Substitutions in a minibinder against a GntR-type helix-turn-helix domain

The binder covers a surface made of an extended loop near the target's N-terminus and a neighboring helix with its approach loop, which display exposed backbone, a tyrosine, a leucine and a cluster of arginines. The target is an HTH gntR-type domain-containing protein from Actinomycetes, and the binder is a 65-residue minibinder that meets it with two helices. All structures and binding outcomes here are computed, not measured.

Target sequence: MTDRSQIPEFDPQGPQLVYVALADHIAARIAAGQLAPGARLPAERDLAEEYGVAYLTVRRAARVLRERGLILTVHGKGTFVVDPLPTDEDQQRV

Starting binder: SASEEEREQFIRDSFKEIRDLEKEFAALVASGEYSPEEVEELRKSLEEAKAEVLRGIETFLAKNQ

Co-folded model of the target and the binder:
Amino acid sequence: MTDRSQIPEFDPQGPQLVYVALADHIAARIAAGQLAPGARLPAERDLAEEYGVAYLTVRRAARVLRERGLILTVHGKGTFVVDPLPTDEDQQRV
Amino acid sequence: SASEEEREQFIRDSFKEIRDLEKEFAALVASGEYSPEEVEELRKSLEEAKAEVLRGIETFLAKNQ
Repeated sequence: MTDRSQIPEFDPQGPQLVYVALADHIAARIAAGQLAPGARLPAERDLAEEYGVAYLTVRRAARVLRERGLILTVHGKGTFVVDPLPTDEDQQRV
Repeated sequence: SASEEEREQFIRDSFKEIRDLEKEFAALVASGEYSPEEVEELRKSLEEAKAEVLRGIETFLAKNQ
């Protein structure tokens, strides 16, 4: 499998809802290894500032990423990339 | 370049997202966990998120005339 280190630009103006585009962008960074398994994500307010989107949009995107099994939130500790990452085979099963 | 079906679905999804954002904001306020100043910041974030969605609709329609 070829390492796809090219990350699509985050485009809040594209044909997707902004929170979907943000979730897809962060998922791409995780898949490319820019956000390593077990790494802590920036706080949601810091992500909002980084990507220039509303705080509530980040919360929505984070929910999508949790539903996809890519991140988890530990109360009082933060949000982390899941370790090990799900494989394509795991995603195809359910 | 999107089909009419894709345009209609995007618009429906966009208005649903606006309603879902309003529900999330209402739930956060109802939790009682936020100071009045924090509630005002959440309200600003709600309006910003809604504006993002509305701008997406406008952009999508302009590209797919």

Substitutions always refer to the binder. Each design is made from, and compared with, the working design, meaning the best one so far.

The first design is L42D+A49R, both in the binder's second helix. Leu42 rests against target Tyr55, and Ala49 grazes target Ala54, Leu56 and Thr57. On the matter of this pair, predicted binding suffers greatly, and no reliable pose emerges. Aspartate is a poor partner for an aromatic face, and arginine may not fit where alanine sat, so either could be responsible.

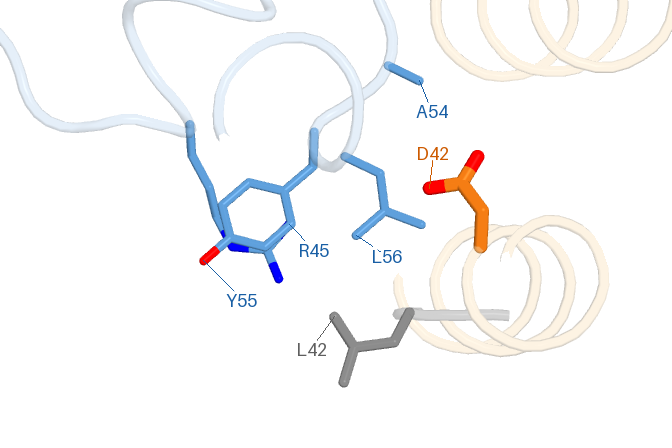
L42D beside target Arg45, Ala54, Tyr55 and Leu56, with the old side chain gray, the new one orange and target residues blue. In every panel, a dashed line is a polar contact in that particular model; the text counts only contacts that most of the models share.

Next is L46I+R55Y, in the second helix. Binder Leu46 lies against target Leu56, while binder Arg55 only brushes target Gln13. With these in place, the binder is predicted to fall far short of the working design, and its position is uncertain. Isoleucine stays hydrophobic but branches nearer the backbone, which may spoil the leucine-to-leucine fit. The tyrosine's share is unknown.

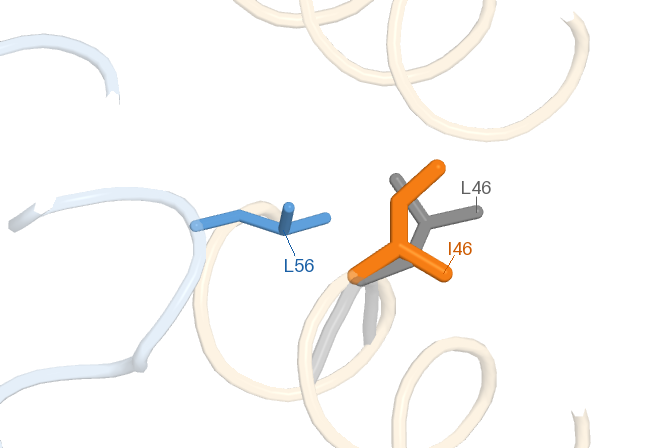
L46I next to target Leu56.

D13E+L42K+K63D involves both helices. Binder Asp13 and Lys63 have faint contacts with target Leu17 and Gln13, respectively, and Leu42 sits on target Tyr55. Owing to these substitutions, the modelled complex weakens sharply and has no dependable arrangement. Both charges tried at binder position 42 accompany large losses, suggesting a nonpolar preference, though neither is tested alone.

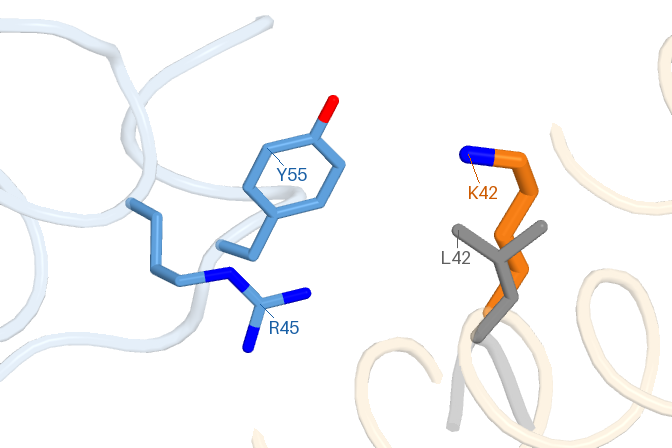
L42K near target Arg45 and Tyr55.

In E17L+L21I+R55W, first-helix Glu17 lies along target Leu17 and Tyr19 and forms a salt bridge with target Arg60. Binder Leu21 and Arg55 lightly touch target Leu56 and Gln13, respectively. Predicted binding suffers badly, with no trustworthy pose. Leucine could supply nonpolar contact but cannot pair with an arginine's charge, making the salt bridge one plausible cause.

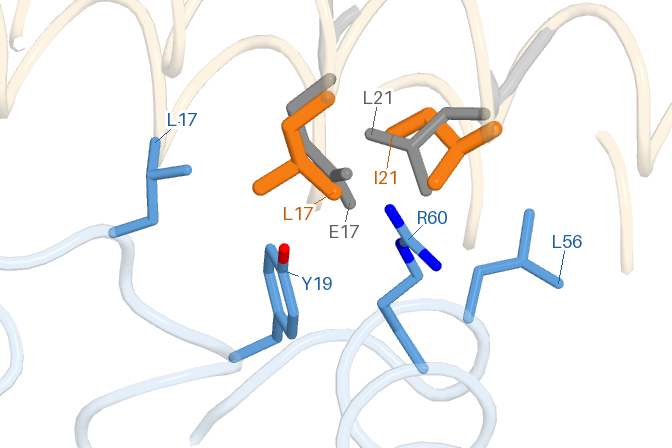
E17L and L21I laid onto the earlier design's pose, with target Leu17, Tyr19, Leu56 and Arg60.

E24D+E48K alters an acid in each helix. Binder Glu24 forms salt bridges with target Arg59 and Arg63, and Glu48 just reaches target Ala54. With both in place, the binder is predicted to outperform the working design. The shorter Asp24 pairs with target Arg60 and Arg63, while Lys48 lies across target Val53 and Ala54. Lysine's hydrocarbon stem probably suits these small nonpolar residues, although either change could supply the gain. Both are carried forward.

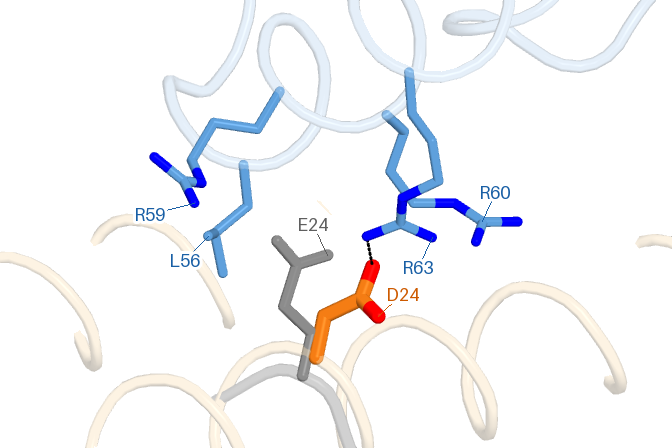
E24D among target Leu56, Arg59, Arg60 and Arg63.

G56N+T59A+K63R falls toward the end of the second helix. Binder Gly56 and Lys63 make no lasting target contact, and Thr59 now only skims target Gln13. Owing to this trio, the complex is predicted to strengthen. Asn56 hydrogen bonds to the backbone of target Pro12 and Gly14 and touches target Val18. Ala59 settles against target Gln13, and binder Arg63 bonds to that residue's backbone while resting on target Gly14. A loop leaves backbone carbonyls exposed, so amide and guanidinium donors are likely good partners. All three join the working design, with the credit shared.

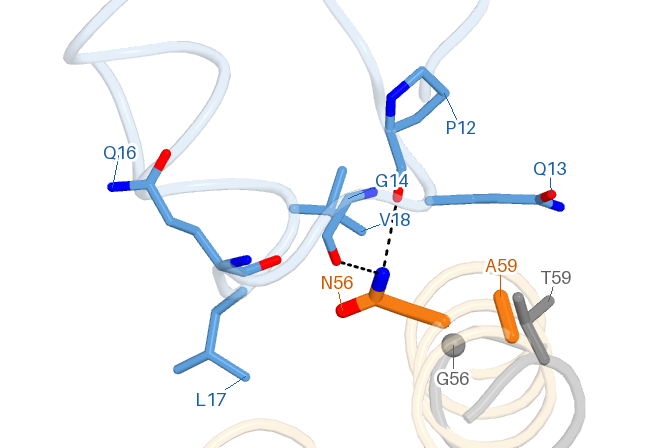
G56N and T59A beside target Pro12, Gln13, Gly14, Gln16, Leu17 and Val18.

K48F+E52R+N56S runs along the second helix. Binder Lys48 and Glu52 both cover target Val53 and Ala54, and Glu52 hydrogen bonds to target Thr57 and the Ala54 backbone. Binder Asn56 holds the target loop at Pro12 and Gly14. On the matter of these changes, predicted binding drops steeply, leaving no credible pose. Arginine cannot replace glutamate as a hydrogen-bond acceptor, and serine may be too short to reach the loop.

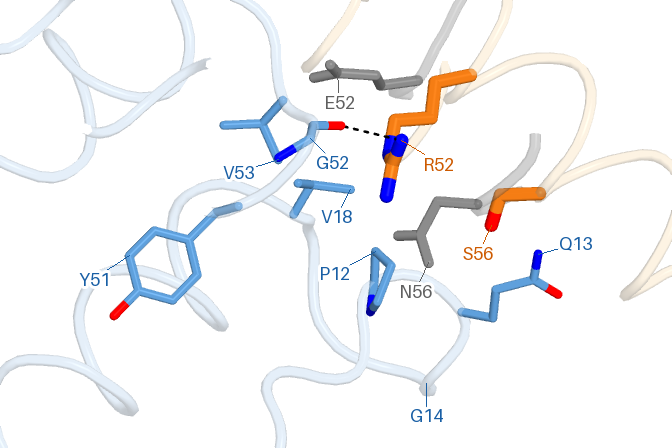
E52R and N56S with target Pro12, Gln13, Gly14, Val18, Tyr51, Gly52 and Val53.

In L28I+R63M, first-helix Leu28 leans on target Arg59, and binder Arg63 engages target Gln13 and Gly14. With this pair in place, the binder is predicted to underperform the working design by a wide margin. Ile28 only grazes target Leu56 and Arg59, and Met63, which has no side-chain donor, loses hold of the loop. Either loss could matter.

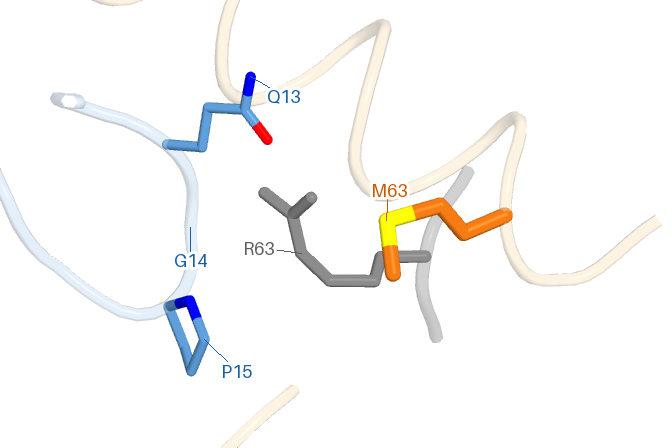
R63M near target Gln13, Gly14 and Pro15.

D20V+I57R replaces first-helix Asp20, which forms a salt bridge with target Arg60, and second-helix Ile57, which has no persistent target contact. Owing to the pair, the modelled complex strengthens. Val20 lies against target Arg60, while binder Arg57 stays off the target. Elsewhere, binder Phe60 gains contact with target Pro15, and binder Leu21 and Asp24 let go of target Arg60. With binder Glu17 still pairing with that arginine, a nonpolar neighbor may serve better than another acid, though an indirect effect of Arg57 is possible. Both substitutions are kept.

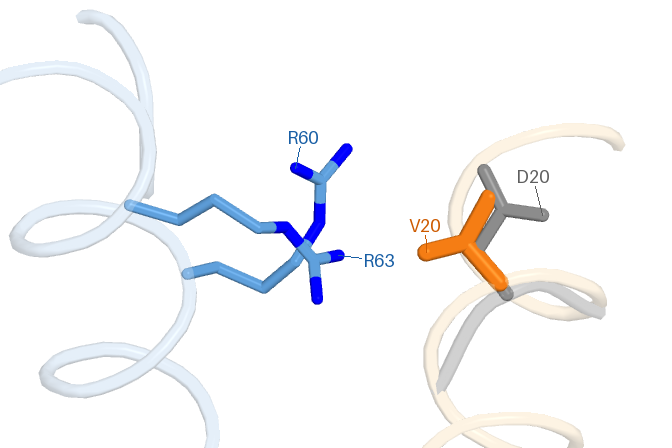
D20V beside target Arg60 and Arg63.

S14I+L46I+E52H follows. Binder Ser14 brushes target Leu17, Leu46 meets target Leu56, and Glu52 bonds to target Ala54 and Thr57. Predicted binding suffers heavily, and the binder cannot be placed with confidence. Histidine probably cannot reproduce the carboxylate's hydrogen bonds, but L46I also features in an earlier large loss, so the cause stays open.

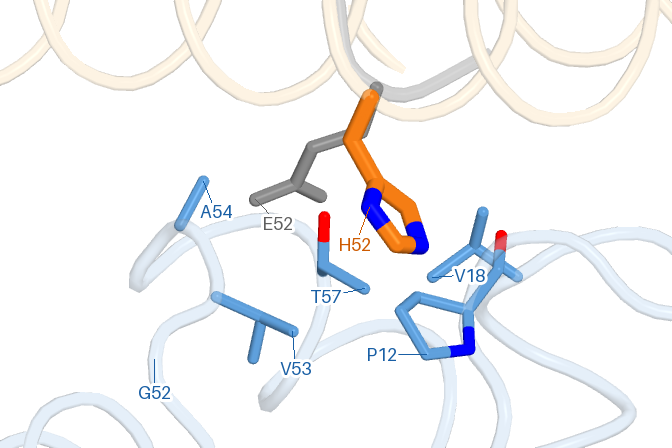
E52H laid onto the earlier design's pose, with target Pro12, Val18, Gly52, Val53, Ala54 and Thr57.

E5A+K23A trims two first-helix residues, neither in regular contact with the target. With the alanines in place, the binder roughly matches the working design in predicted binding. They make no lasting contact either, which likely explains the tolerance. The working design is unchanged.

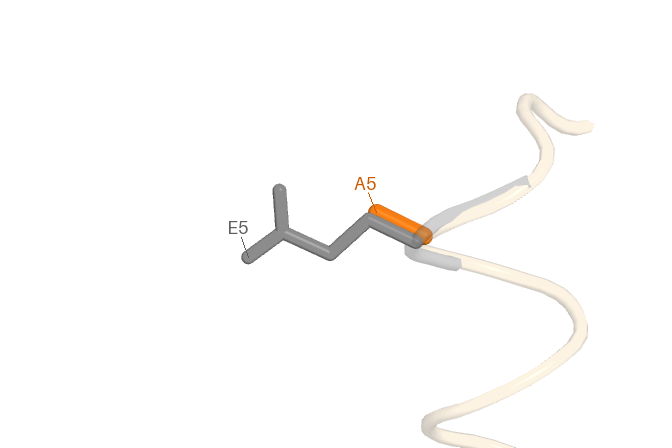
E5A, with no target residue close enough to draw.

In R55W+F60W+R63H, all in the second helix, binder Arg55 skims target Gln13, Phe60 rests on target Pro15, and Arg63 bonds to the backbone of target Gln13 and Gly14. Owing to these changes, the complex is predicted to weaken greatly. Trp55 lies against target Gln13 and Trp60 keeps the proline contact, but His63 disengages. Binder Asn56 gains a backbone bond to target Gln16, and binder Phe10 moves from target Gln16 and Leu17 to Pro15. As with methionine, losing arginine's reach and donors at binder position 63 may be costly.

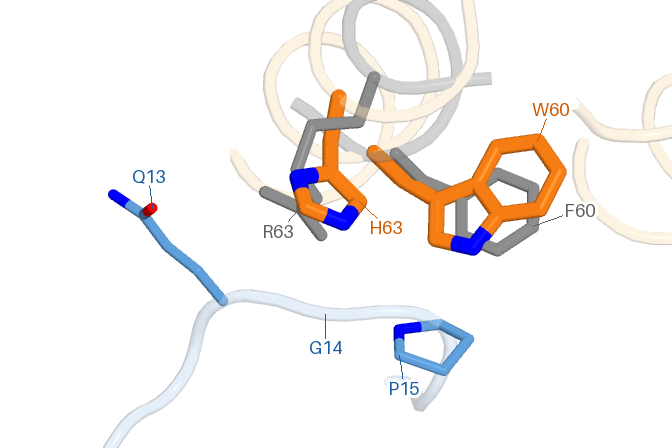
R63H and F60W beside target Gln13, Gly14 and Pro15.

D13M+E52Y replaces binder Asp13, at the edge of target Leu17, and Glu52, the partner of target Ala54 and Thr57. On the matter of this pair, predicted binding is far poorer. Met13 contacts target Leu17, and Tyr52 contacts target Pro12, Val18 and Val53 but lacks the glutamate's hydrogen bonds. Binder Phe10 again shifts to target Pro15, and binder Glu17 trades its salt bridge for contact with target Leu17 and the Val18 backbone. The added nonpolar contact apparently does not repay these polar losses.

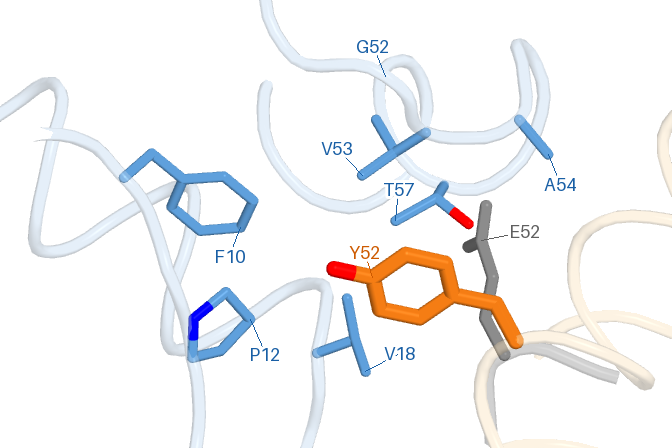
E52Y among target Phe10, Pro12, Val18, Gly52, Val53, Ala54 and Thr57.

In F10I+D24S+E52Y, first-helix Phe10 covers target Gln16 and Leu17, Asp24 pairs with target Arg63, and Glu52 bonds to target Ala54 and Thr57. With these in place, the binder is predicted to trail the working design badly, with no convincing pose. An aromatic ring and both carboxylates go at once, and any could contribute.

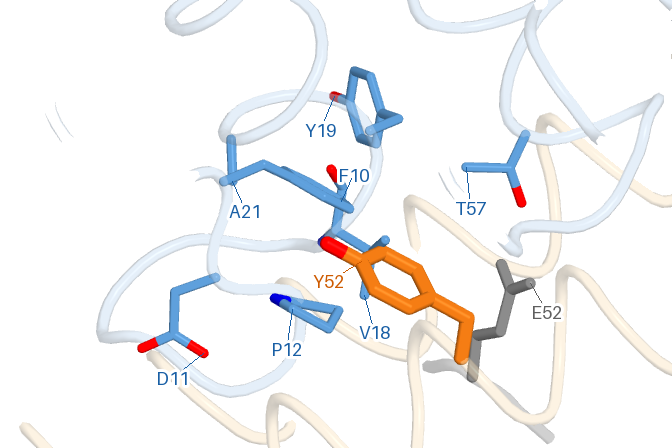
E52Y laid onto the earlier design's pose, with target Phe10, Asp11, Pro12, Val18, Tyr19, Ala21 and Thr57.

S14L+L42F enlarges binder Ser14, which grazes target Leu17, and Leu42, which meets target Tyr55. Owing to the pair, the modelled complex weakens markedly. Phe42 still touches the tyrosine, while Leu14 makes no sustained contact. Binder Phe10 loses target Gln16, Asn56 exchanges its contact with target Val18 for backbone bonds to Gln16 and Val18, and Ala59 slides from target Gln13 to Gly14. The extra bulk may shift the binder, but these contacts do not clearly explain so large a loss.

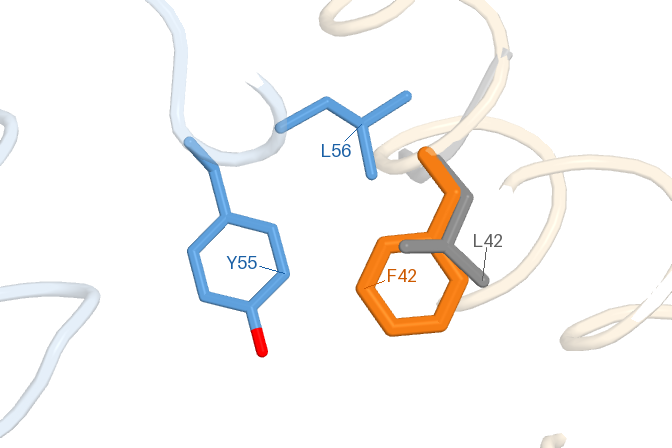
L42F beside target Tyr55 and Leu56.

E17I+D24Q+E52W replaces three binder acids. Glu17 meets target Tyr19 and Arg60, Asp24 pairs with target Arg63, and Glu52 bonds to target Ala54 and Thr57. On the matter of these substitutions, predicted binding suffers severely, and no pose is well supported. Neutral residues cannot form the salt bridges, and tryptophan is probably too bulky for the glutamate's site.

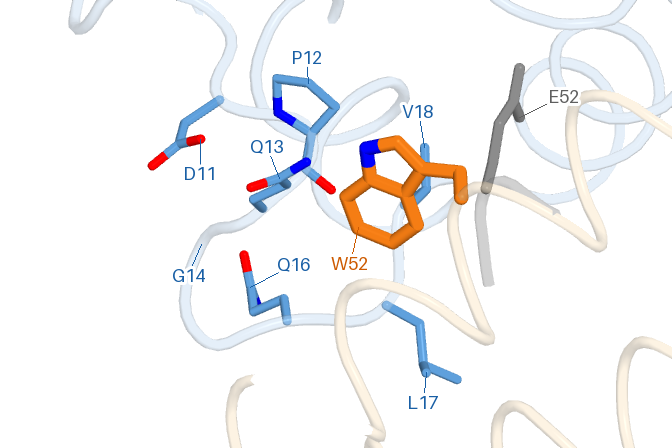
E52W laid onto the earlier design's pose, with target Asp11, Pro12, Gln13, Gly14, Gln16, Leu17 and Val18.

The best design overall carries D20V+E24D+E48K+G56N+I57R+T59A+K63R. It is predicted to bind far better than the starting binder, and its interface is modelled with confidence.

Final binder: SASEEEREQFIRDSFKEIRVLEKDFAALVASGEYSPEEVEELRKSLEKAKAEVLRNREAFLARNQ

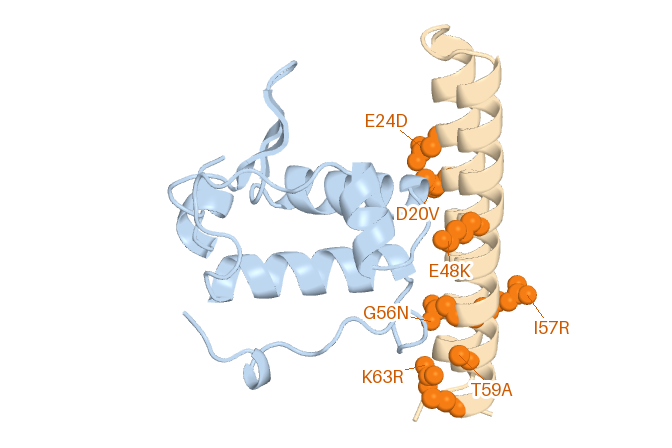
The whole final complex, with the target pale blue, the binder pale orange and side chains that differ from the start as orange spheres.

Although no substitution is tested alone, the predictions favor a consistent arrangement. The target's N-terminal loop suits hydrogen-bond donors from the binder, Asn56 and Arg63, with a small Ala59 between them and Phe10 and Phe60 covering target Pro15 to Leu17. Around target Val53 to Thr57, they favor binder Glu52 as an acceptor, Ser45 bonding to the backbone, the stem of Lys48 over the small nonpolar residues, and Leu21, Leu42 and Leu46 against target Tyr55 and Leu56. Target Arg60 and Arg63 suit acids at binder positions 17 and 24, while position 20 can be nonpolar.

The predictions argue against larger aromatic or basic residues at binder position 52, charge or extra bulk at 42, isoleucine at 46, loss of the arginine at 63, and neutral residues at 17 and 24. On this target, they tend to favor designs that keep the backbone hydrogen bonds and key salt bridges over those that trade them for more nonpolar contact.